User: The target is the S4 domain-containing protein YaaA from an Armatimonadota bacterium: MTEVPVRTGVITLGQLLKFIGMIPTGGEIKSFLMETSIKVNGEHENRRGRKLSPGDVVEVEGHEAVTLTIADM
The starting binder is this nanobody, with both chains numbered sequentially: QVQLVETGGGLVQPGGSLRLSCTASGFTLDQYLMNWVRQAPGKGLEWLSSITNILGRTTYADSVKGRFTISRDNAKNTLYLQMNSLQPDDTAVYFCARTELSEDGFDTVYWGQGTQVTVSS

Computed backbone of the complex, before any changes:
């Protein structure tokens, strides 16, 4: 289980993918989403703006599932 | 408490090498985007290098690419900066910093105290 901490509020799928290193910049997110199967909480998702919260599970094809957690302070 | 402590700075001759360490406590280092940043005398902050959460993608500023290498040792919860071919222009205080994900995007809030690197003959 891979955990990704989030400090506050709601983040987007695009921000998550950049943070974990699956894309280097936001400019590549469109092509990545077109070419890669992603599920959020078991449902297919292809929008960079999909909102995510702690407790959500994101599955990116070819990679271990990611669980959002609350950042340490 | 989240804390970052840099060590390994010092005086080195031009062309020399130095490895900086940043020990993290209060959090698991590979769960965050981590950075090295420096501040030369009388100058602003200059980002040098980052390493991403878990997957470990590294990026570098053009000014240090090929000479500096960011890495981490997850067992020791420690971030490193290997600096080679040092020149007087690399003289600065070097900081490690934690970048976190929030609704406002990427926020770099936690910084270490810095370690001085002086490159002089």
């Amino acid at each position: 289980m891979t955990e990704v901490p989030v400090r506050t509020g709601v983040i987007t799928l695009g921000q998550l993918l950049k943070f974990i290193g699956m894309i280097p910049t936001g400019g590549e997110i469109k092509s990545f989403l077109m070419e890669t199967s992603i599920k959020v909480n078991g449902e297919h998702e292809n929008r960079r703006g999909r909102k995510l919260s702690p407790g959500d599970v994101v599955e990116v094809e070819g990679h271990e599932a990611v669980t959002l957690t609350i950042a340490d302070m | 408490q989240v804390q970052l402590v840099e060590t390994g700075g010092g005086l080195v001759q031009p062309g020399g090498s130095l490895r900086l360490s940043c020990t993290a406590s209060g959090f698991t280092l590979d769960q965050y985007l981590m950075n090295w940043v420096r501040q030369a005398p009388g100058k602003g902050l200059e980002w040098l290098s980052s390493i991403t959460n878990i997957l470990g993608r590294t990026t570098y500023a053009d000014s240090v690419k090929g000479r500096f290498t960011i890495s981490r040792d997850n067992a020791k919860n420690t971030l490193y900066l290997q600096m080679n071919s040092l020149q007087p222009d690399d003289t600065a205080v070097y900081f490690c910093a934690r970048t976190e994900l929030s609704e406002d995007g990427f926020d770099t809030v936690y910084w270490g105290q810095g370690t001085q690197v002086t490159v002089s003959s």

Model: Structures and outcomes alike are computed predictions here, not assay measurements.

User: Is the binder's double mutation L33G and R98N favourable or unfavourable for binding?

Model: Unfavourable, as predicted. L33 rests against target F19, and R98 hydrogen-bonds to target D72's backbone, though near the like-charged target R7. The variant has no reliably modelled complex, and neither mutation can be blamed individually.

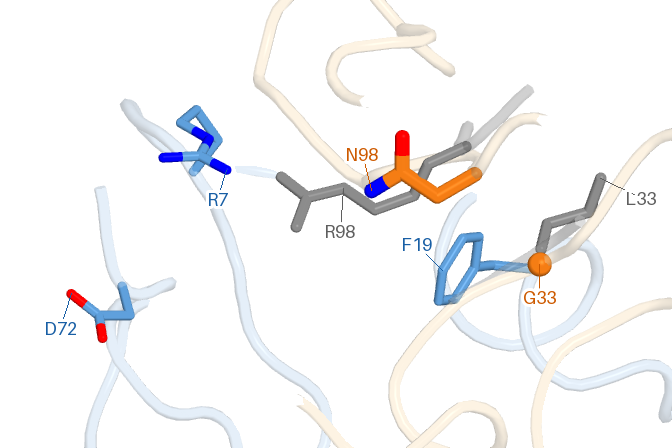
L33G and R98N, with old side chains gray, new ones orange, and target R7, F19 and D72 blue. These views use one predicted model apiece and draw its polar contacts as dashes; only those that persist from model to model count as bonds in the text.

User: Does E100D make the binder less effective?

Model: Yes, it is predicted to bind less well. E100 forms a salt bridge with target R7. Aspartate keeps the charge with less reach, which may matter in this sequence, but the variant's placement is uncertain.

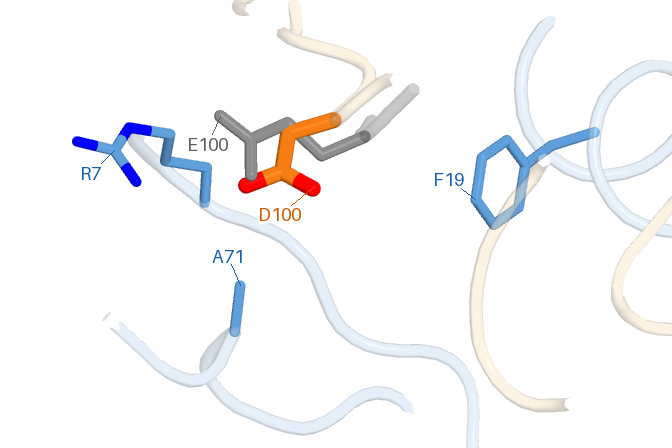
E100D overlaid on the parent's pose, beside target R7, F19 and A71.

User: Does L101W give better affinity than the parent sequence?

Model: No, poorer predicted affinity. L101 nestles among target I11, Q15, L16 and F19, and shares a backbone hydrogen bond with target R7. Tryptophan may be too bulky, though no dependable pose shows this.

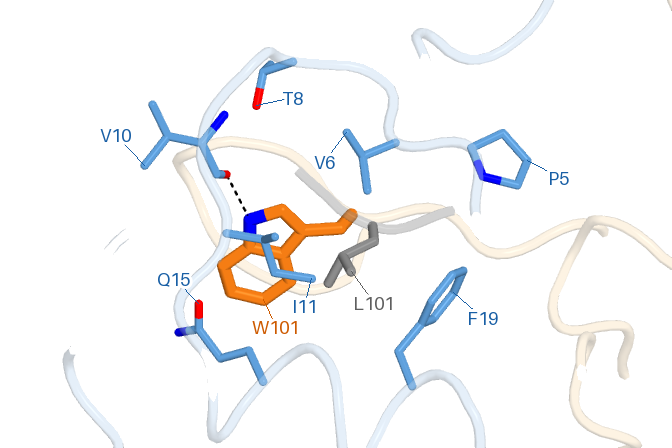
L101W among target residues including I11, Q15 and F19.

User: Rate L101F: helps, hurts or neutral?

Model: It hurts predicted binding and leaves the pose unresolved. Phenylalanine is hydrophobic too, so the target patch around I11 and F19 seems to prefer leucine's smaller, branched shape to a ring.

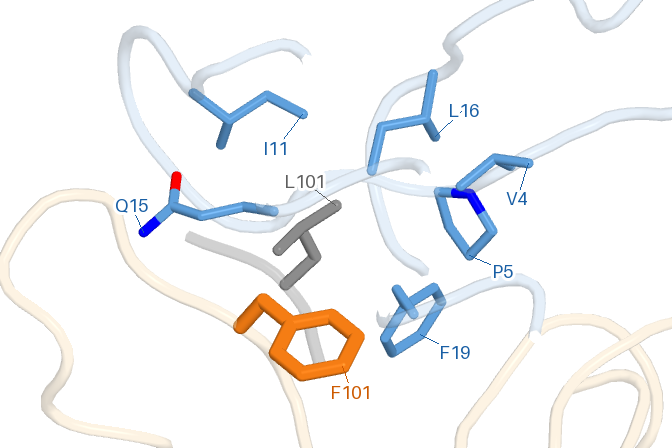
L101F overlaid on the parent's pose, near target I11, Q15, L16 and F19.

User: How does G105D affect complex formation?

Model: It is predicted to leave it about unchanged, so the start remains the parent sequence. Both residues only graze target Q15, probably giving the added charge little to act on.

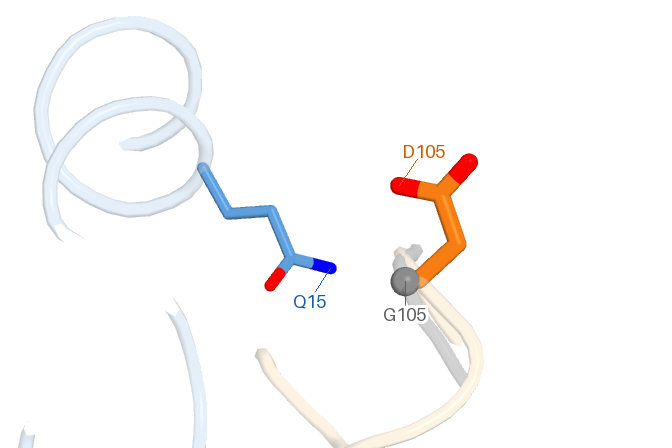
G105D beside target Q15.

User: Are Q31Y and E100D together favourable or unfavourable?

Model: Strongly favourable in the prediction, and this becomes the parent sequence. Y31 trades glutamine's hydrogen bond to target E3 for packing against it, and still touches target P5. D100 keeps the salt bridge to target R7, while binder Y32 gains a hydrogen bond to target D72. Since E100D alone hurts, tyrosine appears to help in this background, perhaps through its broad ring.

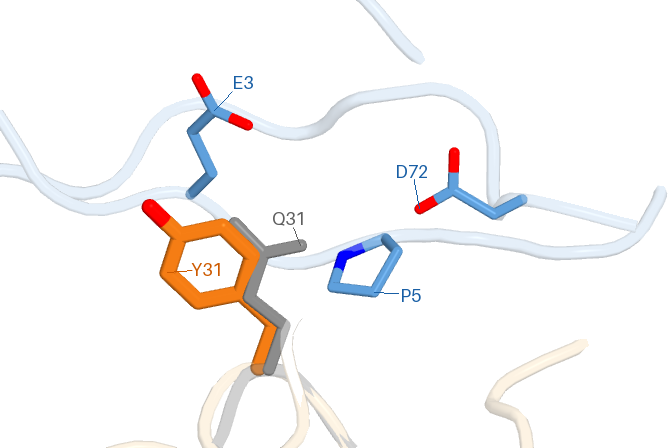
Q31Y with target E3, P5 and D72.

User: Does L101E render the binder less effective?

Model: Yes, predicted binding is far weaker, with no trustworthy pose. Replacing leucine against target I11, L16 and F19 would probably bury a charge among nonpolar side chains.

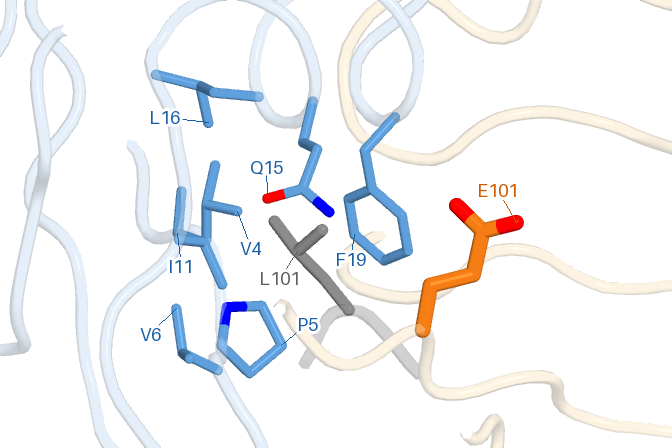
L101E overlaid on the parent's pose, near target I11, Q15, L16 and F19.

User: Does Y32R improve affinity over the parent sequence?

Model: No, expected affinity is much poorer. Y32 lies against target P5 and A71 and hydrogen-bonds to target D72. Arginine might seem suited to that aspartate, but no convincing complex emerges, suggesting that tyrosine's fit matters more than charge.

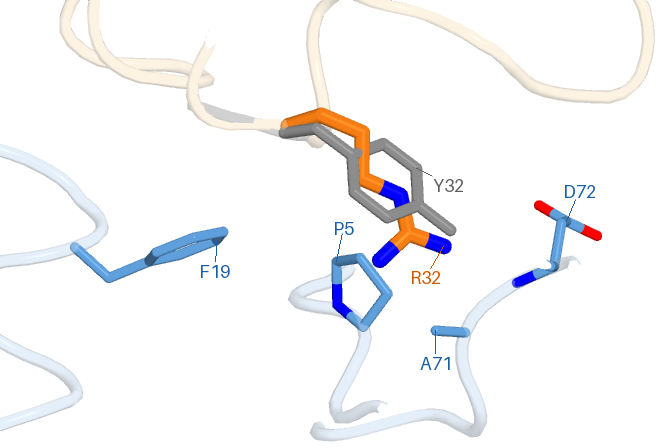
Y32R overlaid on the parent's pose, near target P5, F19, A71 and D72.

User: Does F27L help, hurt or make no difference?

Model: It hurts predicted binding badly. F27 presses against target D72, which leucine hardly reaches. The larger ring may be needed to span that gap or to support CDR1.

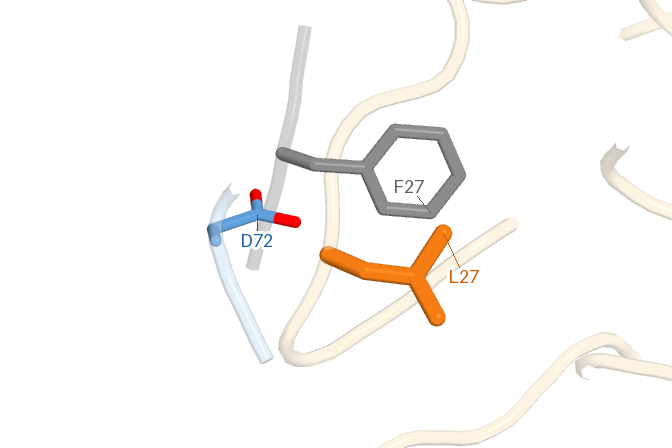
F27L beside target D72.

User: What does S102Q do to complex formation?

Model: It is predicted to disfavour it strongly, leaving no reliable pose. S102 only brushes target R7, T8, I11 and Q15, so lost contacts don't explain this. There may be no room for glutamine.

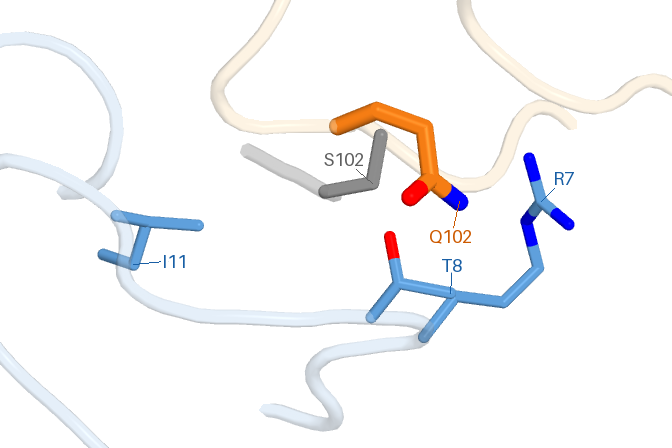
S102Q overlaid on the parent's pose, near target R7, T8 and I11.

User: Is N53S favourable or unfavourable for binding?

Model: Highly favourable, as modelled, and it joins the parent sequence. S53 keeps asparagine's contacts with target F19 and I20 and adds a backbone-to-backbone hydrogen bond with F19. The smaller side chain plausibly lets CDR2 settle closer to this target helix.

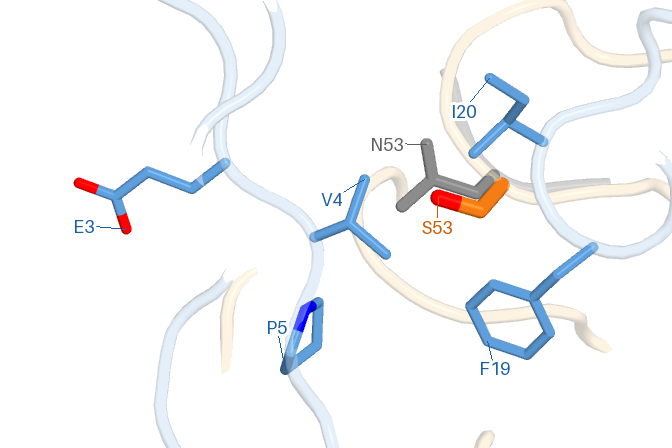
N53S near target residues including F19 and I20.

User: Does the reversion Y31Q make the binder less effective?

Model: No, it is predicted to bind better, and becomes the parent sequence. Q31 still touches target P5 but gives up tyrosine's contact with target E3, which doesn't explain the gain. Tyrosine's earlier advantage seems to depend on context, disappearing once binder S53 is present.

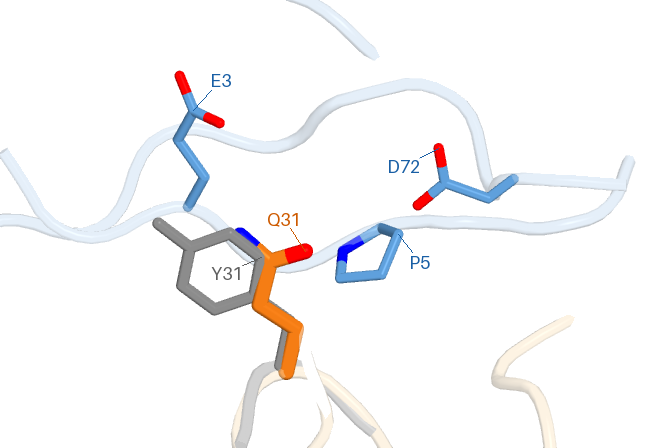
Y31Q with target E3, P5 and D72.

User: Does Y32W give better affinity than this parent sequence?

Model: No, poorer computed affinity. Tryptophan still meets target P5 and A71 but loses both hydrogen bonds to target D72. Binder V2 loses contact with target D72 and M73, as does binder F27 with D72, although binder Q31 gains a hydrogen bond to target E3's backbone. The larger ring may displace the target's tail.

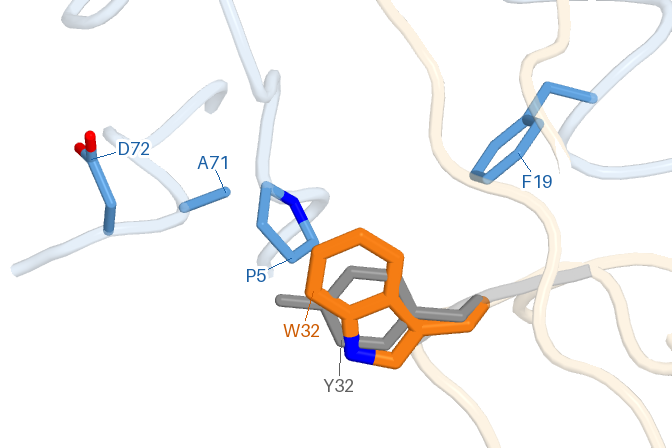
Y32W with target P5, F19, A71 and D72.

User: Rate E103V: helps, hurts or neutral?

Model: Neutral in the prediction, so it isn't kept. Packing shifts from target G9 to V10, and binder S102 gains a hydrogen bond to target T8. Position 103 retains its own backbone bond to T8, which may be why the side chain matters little.

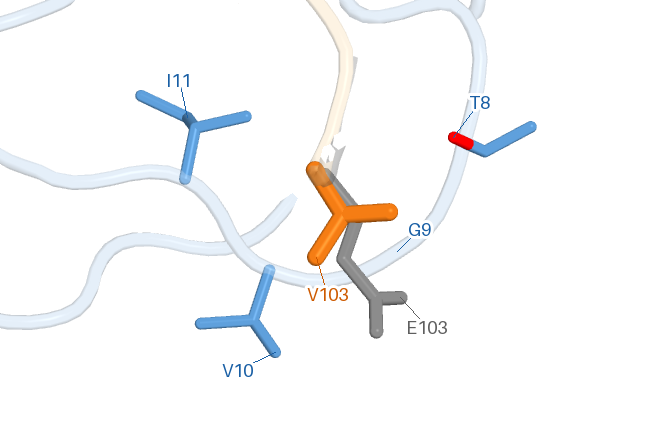
E103V beside target T8, G9, V10 and I11.

User: Predict the effect of L55A on complex formation.

Model: It is expected to be strongly disfavoured. L55 fits against target I20, G21, M22 and H63, with a backbone hydrogen bond to I20. Alanine presumably cannot cover that surface, and the variant cannot be placed with confidence.

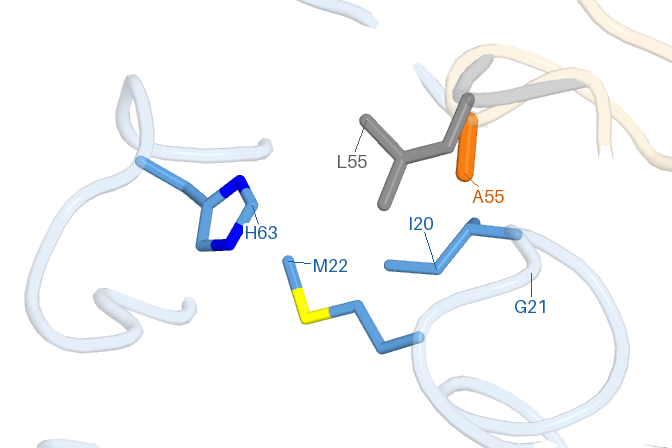
L55A overlaid on the parent's pose, near target I20, G21, M22 and H63.

User: Is V109G favourable or unfavourable?

Model: Neither; it is predicted to be neutral, and the parent sequence stays. Valine and glycine both scarcely contact target R7, so there seems little to lose.

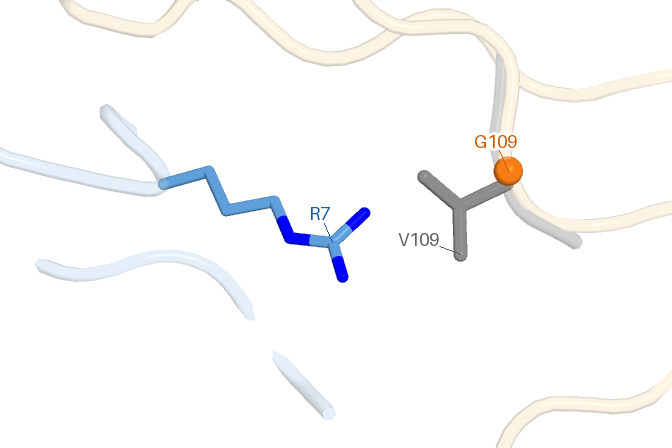
V109G beside target R7.

User: Which design comes out best across the trials?

Model: The one carrying N53S and E100D, predicted to bind far better than the start: QVQLVETGGGLVQPGGSLRLSCTASGFTLDQYLMNWVRQAPGKGLEWLSSITSILGRTTYADSVKGRFTISRDNAKNTLYLQMNSLQPDDTAVYFCARTDLSEDGFDTVYWGQGTQVTVSS

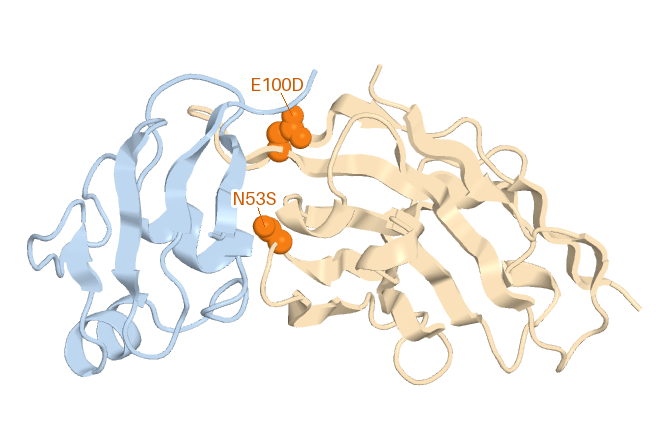
The final complex, with the target pale blue, the binder pale orange, and the N53S and E100D side chains as orange spheres.

User: What does this target want from a binder?

Model: The predictions favour well-fitted hydrophobic side chains around the target's Q15 to I20 stretch: binder L101 against target I11, L16 and F19, and binder L55 against target I20 and M22. Binder L33 and F106 also touch F19, though neither is varied alone. Small serines are preferred at binder positions 53 and 102, beside backbone hydrogen bonds that join the chains.

At the target's tail, the predictions favour binder F27 and Y32, aromatics that meet target D72, with tyrosine supplying hydrogen bonds. Target R7 has acidic neighbours in the final model: binder D100 touches it and binder D107 makes the salt bridge, though aspartate at 100 shows no benefit by itself.

The better residue at binder position 31 depends on context, while 103, 105 and 109 tolerate the mutations tried. The predictions argue against aromatics or glutamate at 101, glutamine at 102, alanine at 55, leucine at 27, and arginine or tryptophan at 32.